Interface swaps in an antibody Fv against PTS cellobiose transporter subunit IIB

The target was PTS cellobiose transporter subunit IIB from Lactobacillales.

Target sequence: MKRALIICAGGMSSSLIAKKTTDYLQGKGKDIELDATSQSQGAKMIEKDEFDLYLVSPQTKMYFSSLEKAANKKGKPIVNIPPQAYVPIPMGIEKMAKLVENNI

Starting Fv, numbered sequentially along each chain: VH: QVQLVQSGAEVKKPGASVKVSCKASGYTFTDYFMNWMRQAPGQGLEWMGWIDPEYGLATYADKFQGRVTFTLDTSISTAYMELSRLRSDDTAVYYCARFDLRADKQRDYWGQGTLVTVSS VL: DVVMTQSPLSLPVTLGQPASISCRSSQSLLPNISITFFHWYLQKPGQSPQLLIYLVSNRYSGVPDRFSGSGSGTDFTLKISRVEAEDVGVYYCMQLLYIPLTFGQGTKLEIK

The predicted pose of the binder on its target:
Amino acid sequence: MKRALIICAGGMSSSLIAKKTTDYLQGKGKDIELDATSQSQGAKMIEKDEFDLYLVSPQTKMYFSSLEKAANKKGKPIVNIPPQAYVPIPMGIEKMAKLVENNI
Amino acid sequence: QVQLVQSGAEVKKPGASVKVSCKASGYTFTDYFMNWMRQAPGQGLEWMGWIDPEYGLATYADKFQGRVTFTLDTSISTAYMELSRLRSDDTAVYYCARFDLRADKQRDYWGQGTLVTVSS
Amino acid sequence: DVVMTQSPLSLPVTLGQPASISCRSSQSLLPNISITFFHWYLQKPGQSPQLLIYLVSNRYSGVPDRFSGSGSGTDFTLKISRVEAEDVGVYYCMQLLYIPLTFGQGTKLEIK
């Protein structure tokens, strides 16, 4: 099971996007699970080293450089989520799933 | 400013294929899905599917699965819709459209439409 | 497939009078989020469709405030407080929550 973590401003949208993207990927036979955390917990979660990919939400893009330093210390990829992938409907979920597959 | 410019009208015989082009300008082509719709004369709008130009990944409505193919030429920011084994009830205006689904920045752009007439 | 059912399909209106168009979806468009991916389009004669109201109730750029949208779940309404000659055309509702994306049948608004 590969695991990816969305680092976000909080709220229900990131958890919903994580769930829908997980369901989409597993429905395609991909053994990948997404989860979400707040940006205030982002560095701590990276330090735990329990994920294979980190995804930074559009709303928390300003924190990318510091999160990137933490991910690089663990040798793990980290990417920004484009705004069109951060929408919990089929078009957005397809784009998010492809982003995860190409970077995990 | 964003523009979607489609190829000109086509007249086809039943059994033939048609390929409609949609040239995009004024934005980064690979950032947005390209949607295809059609509208038979005097009828409503029907979604045919979409393609993600970043990855070349197409999704087709079940009704068109097996007859429609979406393709791209990203070097000229152009999307294509090809419909095969044409029937007279495929006579319609075909549209490309770029939707922006963000709640705070809704921007819709539609091509001008391409009339495809299928007649024997 | 989510069926979007509009009423009426033909809407003759006297200039300056109000108009109302109903759209009903065969499934709720409120699965488990506060955002409802439901839009209204206007197709004027000889033109491509134009976005009119997005996410139920938000007027698109350049749309006059005499247009308003409301609704939730399965029942949605577009209202025009005072119909003008430029409002002539076919109005479509659309949902974007489920694949395939689906439109209503259209409501043809005419000045009588």
């Amino acid at each position: 099971m590969k695991r990816a973590l969305i680092i976000c401003a909080g709220g229900m949208s990131s958890s919903l996007i994580a769930k829908k993207t997980t369901d989409y990927l597993q429905g395609k036979g991909k053994d990948i699970e997404l989860d979400a955390t707040s940006q205030s917990q982002g560095a701590k979660m990276i330090e735990k080293d329990e994920f294979d990919l980190y995804l930074v939400s559009p709303q928390t893009k300003m924190y990318f450089s510091s999160l990137e330093k933490a991910a690089n210390k663990k040798g793990k990829p980290i990417v920004n989520i484009p705004p069109q992938a951060y929408v919990p409907i089929p078009m957005g979920i397809e784009k998010m799933a492809k982003l995860v597959e190409n970077n995990i | 400013q964003v523009q979607l410019v489609q190829s000109g009208a086509e007249v086809k015989k039943p059994g033939a294929s048609v390929k409609v082009s949609c040239k995009a300008s004024g934005y980064t082509f690979t950032d947005y899905f390209m949607n295809w719709m059609r509208q038979a004369p005097g009828q409503g709008l029907e979604w045919m599917g979409w393609i993600d130009p970043e990855y070349g990944l197409a999704t087709y409505a079940d009704k068109f699965q097996g007859r429609v193919t979406f393709t791209l030429d990203t070097s000229i920011s152009t999307a294509y819709m090809e419909l095969s084994r044409l029937r007279s009830d495929d006579t319609a205006v075909y549209y490309c459209a770029r939707f922006d689904l963000r709640a705070d920045k809704q921007r819709d752009y539609w091509g001008q439409g391409t009339l495809v007439t299928v007649s024997s | 497939d989510v069926v979007m059912t509009q009423s009426p399909l033909s809407l003759p209106v006297t200039l300056g009078q109000p108009a109302s168009i109903s759209c009903r979806s065969s499934q709720s468009l409120l699965p488990n989020i506060s955002i409802t991916f439901f839009h209204w389009y206007l197709q004027k004669p000889g033109q491509s469709p134009q976005l009119l109201i997005y996410l139920v109730s938000n007027r698109y750029s350049g749309v006059p405030d005499r247009f308003s949208g409301s609704g939730s779940g399965t029942d949605f309404t577009l209202k025009i407080s005072r119909v003008e000659a430029e409002d002539v055309g076919v109005y479509y509702c659309m949902q974007l929550l489920y694949i395939p994306l689906t439109f209503g049948q259209g409501t043809k608004l005419e000045i009588k």

All structures were predicted and all outcomes computed from their interfaces, not measured.

Step 1. Heavy-chain F33R+Y55F+R102E ranked far lower than the starting design, which remained the template. Originally, Phe33 lay against target Met91, Glu94 and Lys95, Tyr55 against target Lys98 and Asn102, and Arg102 against target Pro83. The variant could not be placed reliably, but arginine beside target Lys95 may have brought like charges together.

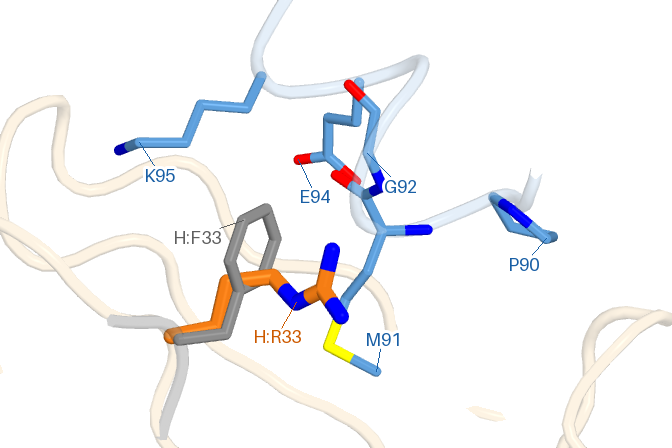
Heavy-chain F33R overlaid on the earlier pose near target Met91, Glu94 and Lys95, with the old side chain gray, the new one orange and target residues blue. Only one of the repeated predictions is pictured each time, with dashes for its possible hydrogen bonds; the text counts only contacts that most of the models share.

Step 2. Heavy-chain Y55W+D100N+L101V was predicted to destabilize the complex. In the template, Asp100 hydrogen-bonded to target Gln84, and Leu101 covered the hydrophobic target residues Val87, Ile89 and Met91. The new pose was uncertain, and no single swap could be blamed.

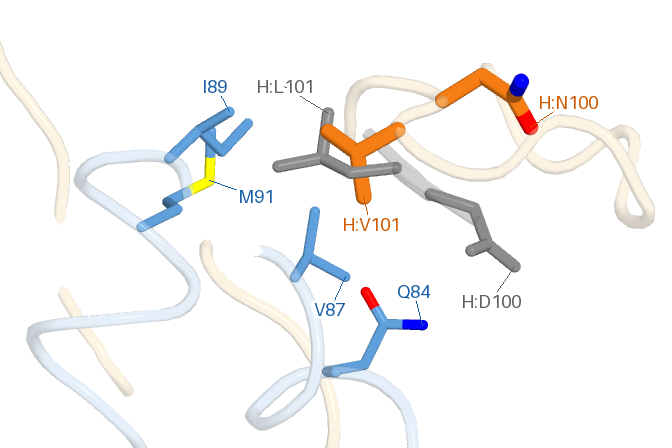
Heavy-chain D100N+L101V overlaid on the earlier pose, with target Gln84, Val87, Ile89 and Met91.

Step 3. Heavy-chain L101F+R102Q with light-chain N32I ranked lower. Asn32 had only grazed target Leu16, whereas Leu101 and Arg102 had made firmer contacts. Phenylalanine may have been too bulky for the hydrophobic patch, although no dependable pose was available to confirm this.

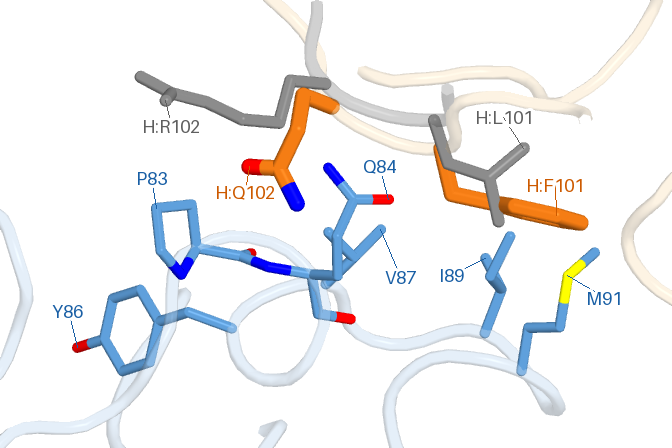
Heavy-chain L101F+R102Q overlaid on the earlier pose, with target Pro83, Val87, Ile89 and Met91.

Step 4. Heavy-chain F33R+R102G with light-chain L96Y was predicted to diminish binding sharply. The swaps removed the aromatic ring beside target Met91 and the side chain on target Pro83, and enlarged a residue bordering target Ile89 and Pro90. The resulting contacts could not be modelled with confidence.

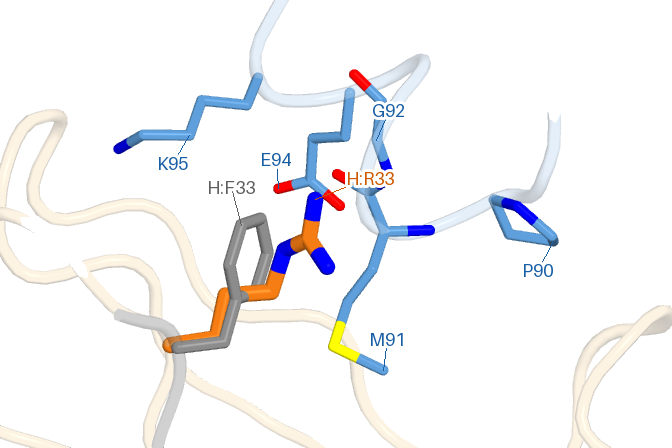
Heavy-chain F33R overlaid on the earlier pose, with target Pro90, Met91, Glu94 and Lys95.

Step 5. Heavy-chain A103L ranked higher and became the template. Neither alanine nor leucine at this CDR-H3 position touched the target consistently, so the contacts did not explain the gain.

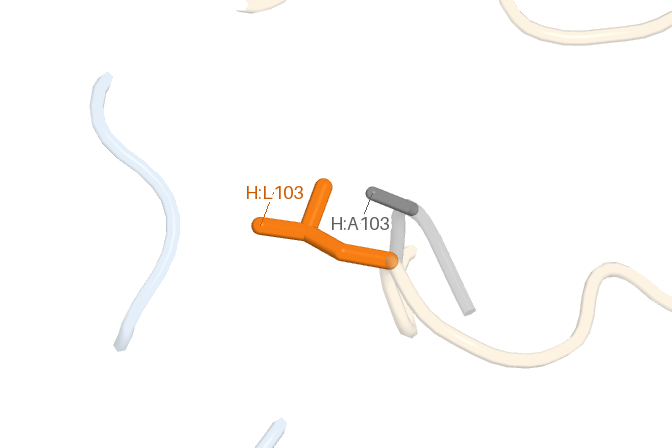
Heavy-chain A103L, with no target residue near enough to draw.

Step 6. Heavy-chain R102S with light-chain Y60E+I99K was predicted to boost binding greatly, and all three swaps were carried forward. Ser102, like the template's arginine, only brushed target Pro83 and Gln84. Light-chain position 60 made no steady contact, and Lys99 kept isoleucine's contact with target Pro90. Elsewhere, heavy-chain Leu101 gained packing against target Ile89, and light-chain Ile33 and Phe37 against target Met12 and Pro88, respectively. This broader nonpolar contact may have helped, but could not be traced to one swap.

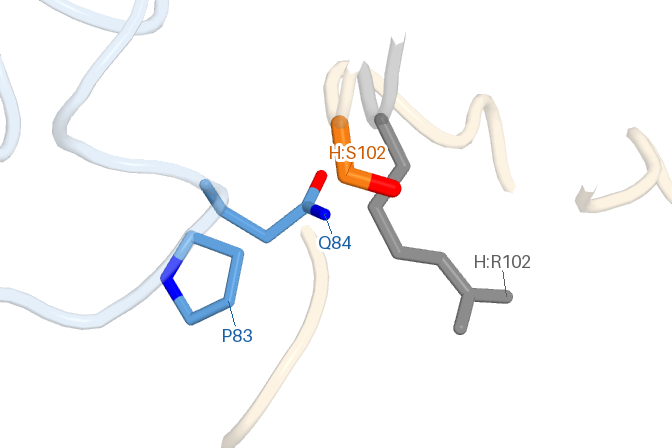
Heavy-chain R102S beside target Pro83 and Gln84.

Step 7. Heavy-chain Y55D+D100Y+L101H ranked far below the new template. Asp55 scarcely reached target Lys98, and Tyr100 lost the hydrogen bond to target Gln84. His101 still covered the hydrophobic patch but gave up leucine's backbone hydrogen bond to that glutamine. New contacts, including a salt bridge from light-chain Lys99 to target Glu94, apparently did not compensate.

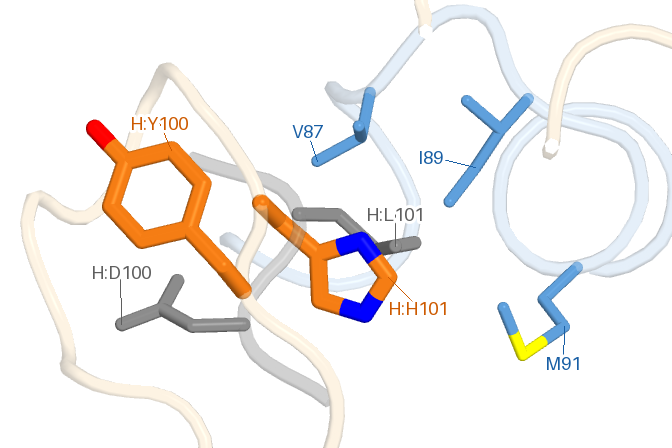
Heavy-chain D100Y+L101H near target Val87, Ile89 and Met91, with the old binder overlaid on the new pose.

Step 8. Heavy-chain D52Q+F99Q with light-chain I33Q was predicted to destabilize the complex severely. Gln52 traded aspartate's salt bridge with target Lys95 for simple packing and a hydrogen bond to target Glu94. Gln33 lost isoleucine's contacts with target Met12 and Leu16, while heavy-chain position 99 remained peripheral. Neutral, polar glutamine was probably a poor substitute for either a charge or a hydrophobic side chain.

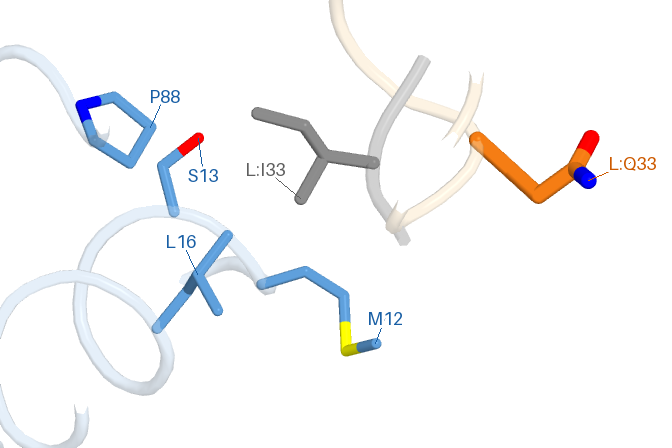
Light-chain I33Q with target Met12, Ser13, Leu16 and Pro88.

Step 9. The single swap heavy-chain L57E ranked lower. Leucine in CDR-H2 had rested against target Glu94, whereas glutamate formed a salt bridge with target Lys98. That ion pair may not have repaid the lost packing and the cost of placing two acids close together.

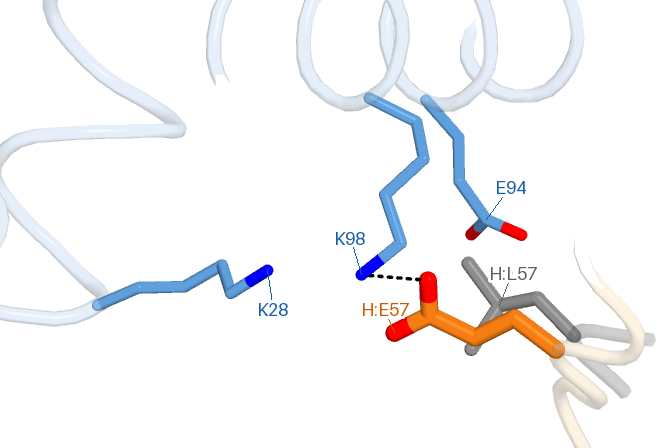
Heavy-chain L57E with target Lys28, Glu94 and Lys98.

Step 10. Heavy-chain Y55N alone was predicted to diminish binding greatly. Asn55 still touched target Lys98, but heavy-chain Trp50 and Leu57 lost their packing against target Glu94, as did heavy-chain Leu101 against target Ile89. A broad ring along the lysine's aliphatic stem may have seated the interface in a way that a small amide could not.

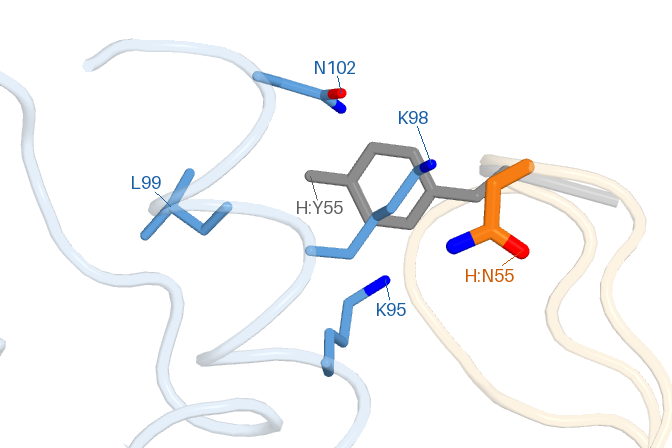
Heavy-chain Y55N with target Lys95, Lys98, Leu99 and Asn102.

Step 11. Heavy-chain L57V+Q106A with light-chain L101F ranked far lower. The shorter Val57 only skimmed target Glu94, and heavy-chain Leu101 lost packing against target Gln84, although heavy-chain Tyr55 gained a hydrogen bond to target Asn102. The other two swapped positions had little or no target contact before or after, making lost reach at position 57 a plausible but unproven cause.

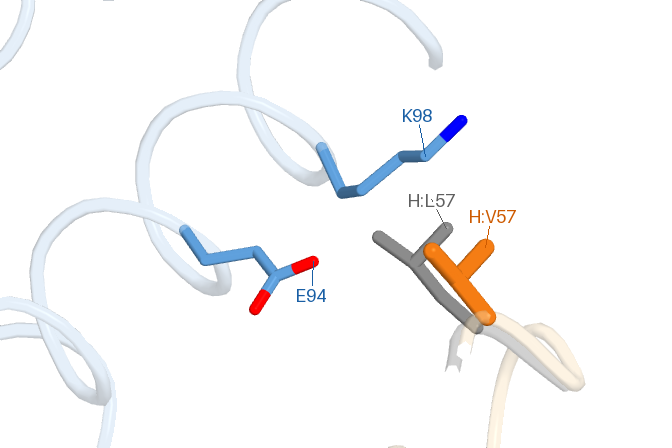
Heavy-chain L57V beside target Glu94 and Lys98.

Step 12. Heavy-chain F33V+Y55H+L101K was predicted to destabilize the complex strongly. Val33 gained contact with target Gln84 but left target Lys95, and His55 lay against target Lys98 and Leu99. Lys101 reached target Pro83 while abandoning target Ile89 and Met91, consistent with a charge avoiding a nonpolar surface. Heavy-chain positions 100 and 101 both lost their hydrogen bonds to target Gln84.

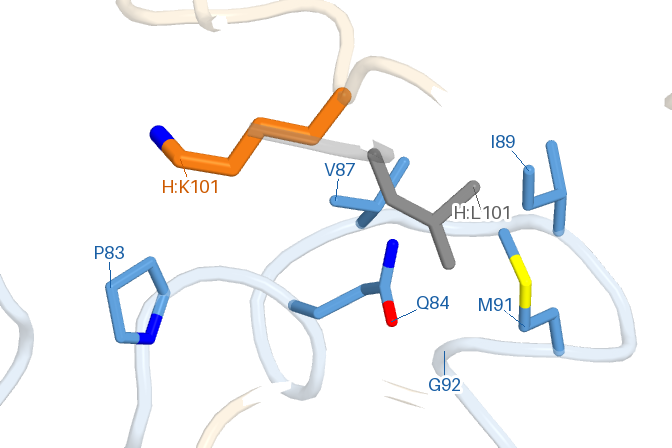
Heavy-chain L101K with target Pro83, Val87, Ile89 and Met91.

Step 13. Heavy-chain M34I+L101V with light-chain L97Y ranked higher and became the template. Val101 covered less than leucine but kept the backbone hydrogen bond to target Gln84 and the packing against target Ile89 and Met91. Position 34 still made no steady contact, and position 97 stayed at the rim. Heavy-chain Ser102 settled onto target Pro83, while light-chain Phe37 left target Pro88. L101V had also appeared in the lower-ranked step 2, so accompanying swaps or the template presumably mattered.

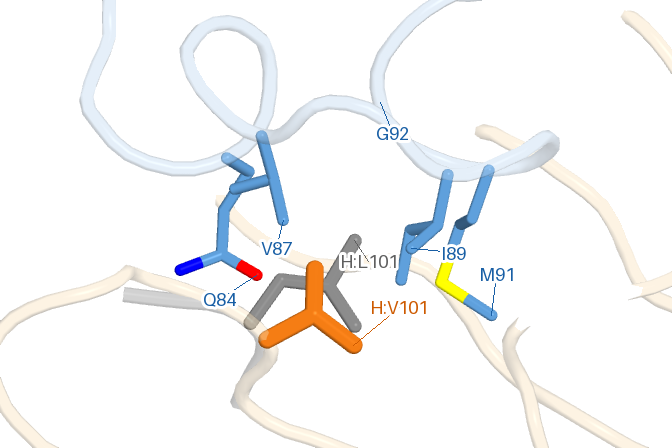
Heavy-chain L101V with target Gln84, Val87, Ile89 and Met91.

Step 14. Heavy-chain Y55I ranked far lower. Isoleucine retained the contact with target Lys98, and some packing was even gained elsewhere, so the contacts did not account for the drop. Hydrophobicity alone seemed insufficient to replace tyrosine.

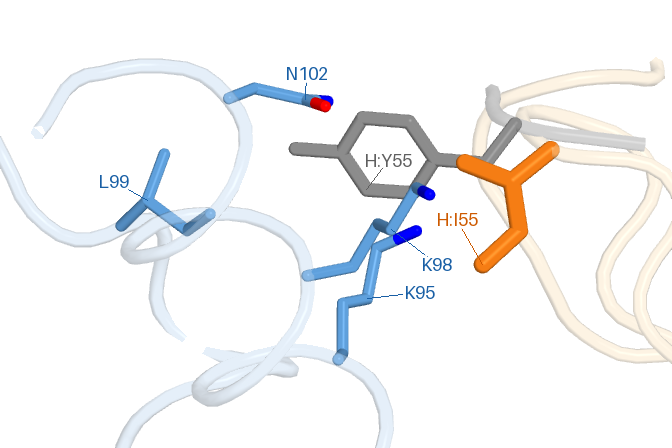
Heavy-chain Y55I with target Lys95, Lys98, Leu99 and Asn102.

Step 15. Heavy-chain Y55E+V101L with light-chain N32S was predicted to diminish binding markedly. Glu55 stayed against target Lys98 and added a hydrogen bond to target Asn102, Leu101 matched valine's contacts, and Ser32 remained marginal. Heavy-chain Ser102 lost its packing against target Pro83. Given steps 10 and 14, removal of the tyrosine was the likeliest cause.

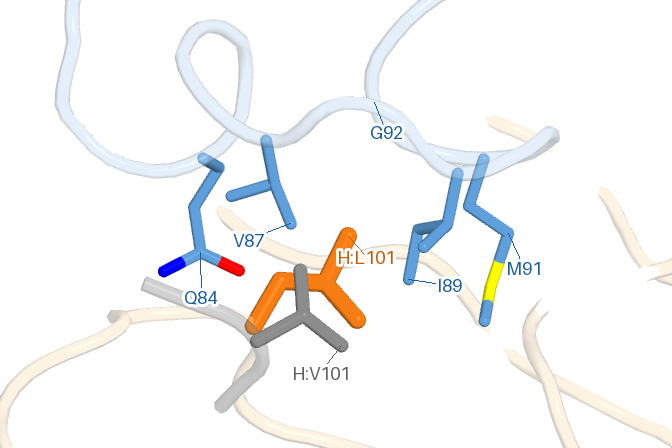
Heavy-chain V101L with target Gln84, Val87, Ile89 and Met91.

Step 16. Heavy-chain V101T ranked lower. Threonine, similar in shape to valine, added a hydrogen bond to target Gln84 and still met target Ile89, but lost target Met91. A methyl group on this patch appeared to be worth more than a hydroxyl.

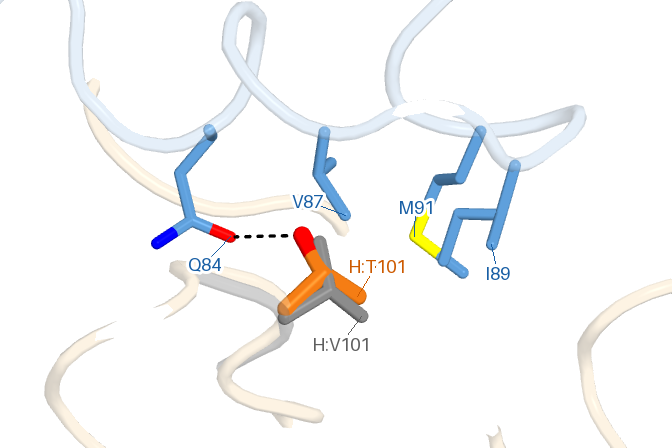
Heavy-chain V101T with target Gln84, Val87, Ile89 and Met91.

Step 17. A large destabilization of the complex was predicted for heavy-chain W50V. Tryptophan had spanned target Pro90, Met91 and Glu94 and hydrogen-bonded to the glutamate, whereas valine reached only the methionine. Heavy-chain Leu57 and Thr59 also lost target Glu94, and heavy-chain Asp100 lost its bond to target Gln84, suggesting that the indole supported contacts beyond its own.

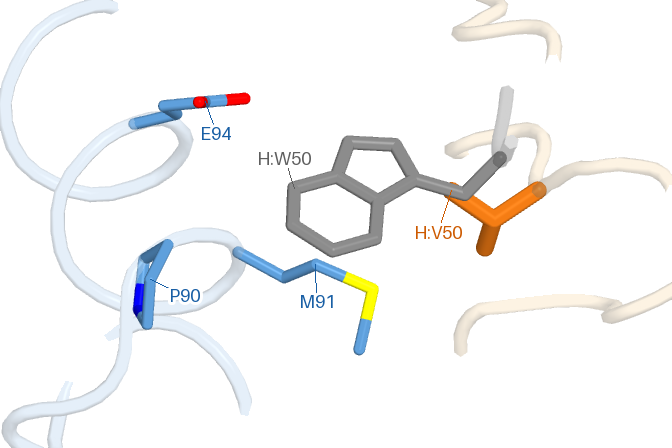
Heavy-chain W50V with target Pro90, Met91 and Glu94.

Step 18. Heavy-chain W50K+Y55H+D100N ranked far lower. Lys50 touched only target Met91 and did not pair with target Glu94. His55 stayed on target Lys98, but Asn100 lost the bond to target Gln84. The Fv shifted, bringing CDR-H1 against target Pro83 and breaking contacts made by heavy-chain Leu57, Thr59 and Val101, perhaps because two anchors had been removed together.

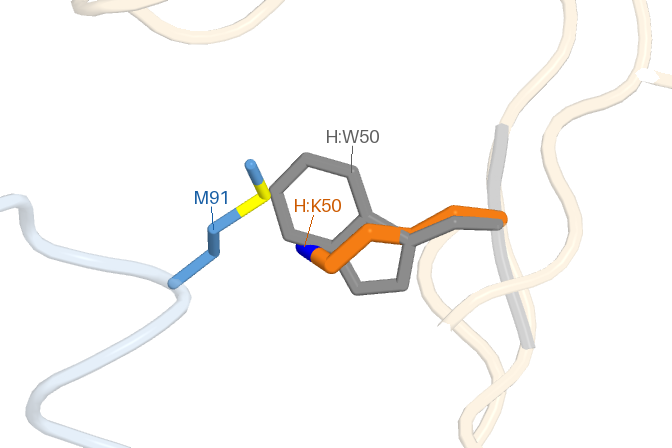
Heavy-chain W50K beside target Met91, with the old binder overlaid on the new pose.

The best design was the template from step 13, which ranked far higher than the start. It carried heavy-chain M34I+L101V+R102S+A103L and light-chain Y60E+L97Y+I99K, and its interface was predicted with confidence.

Final Fv: VH: QVQLVQSGAEVKKPGASVKVSCKASGYTFTDYFINWMRQAPGQGLEWMGWIDPEYGLATYADKFQGRVTFTLDTSISTAYMELSRLRSDDTAVYYCARFDVSLDKQRDYWGQGTLVTVSS VL: DVVMTQSPLSLPVTLGQPASISCRSSQSLLPNISITFFHWYLQKPGQSPQLLIYLVSNRESGVPDRFSGSGSGTDFTLKISRVEAEDVGVYYCMQLYYKPLTFGQGTKLEIK

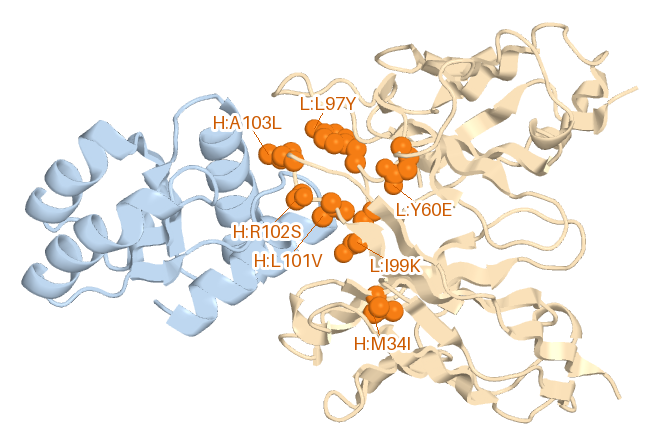
The final complex, with the target pale blue, the binder pale orange and side chains that differ from the start as orange spheres.

Along the target helix spanning Pro90 to Asn102, the predictions favored keeping the original heavy-chain residues. Single swaps supported the large aromatics Trp50 and Tyr55 and the nonpolar Leu57, which together covered target Pro90, Met91, Glu94 and Lys98. The case for heavy-chain Phe33 on target Met91 and Lys95, acidic Asp52 at target Lys95 and Asp100 at target Gln84 came only from combined swaps. Heavy-chain Glu54 and Thr59 supplied further polar contacts but were never varied.

On the target loop around Ile89, the predictions favored nonpolar cover: a compact aliphatic side chain at heavy-chain position 101, with its backbone bonded to target Gln84, accompanied by light-chain Ile33, Phe37 and Leu96. They disfavored polar or charged residues at heavy-chain position 101, every tested replacement of the three heavy-chain aromatics above, and hydrogen bonds or salt bridges gained at the expense of packing. The higher-ranked designs left those aromatic and acidic anchors intact and differed mostly at or beyond the rim of the interface.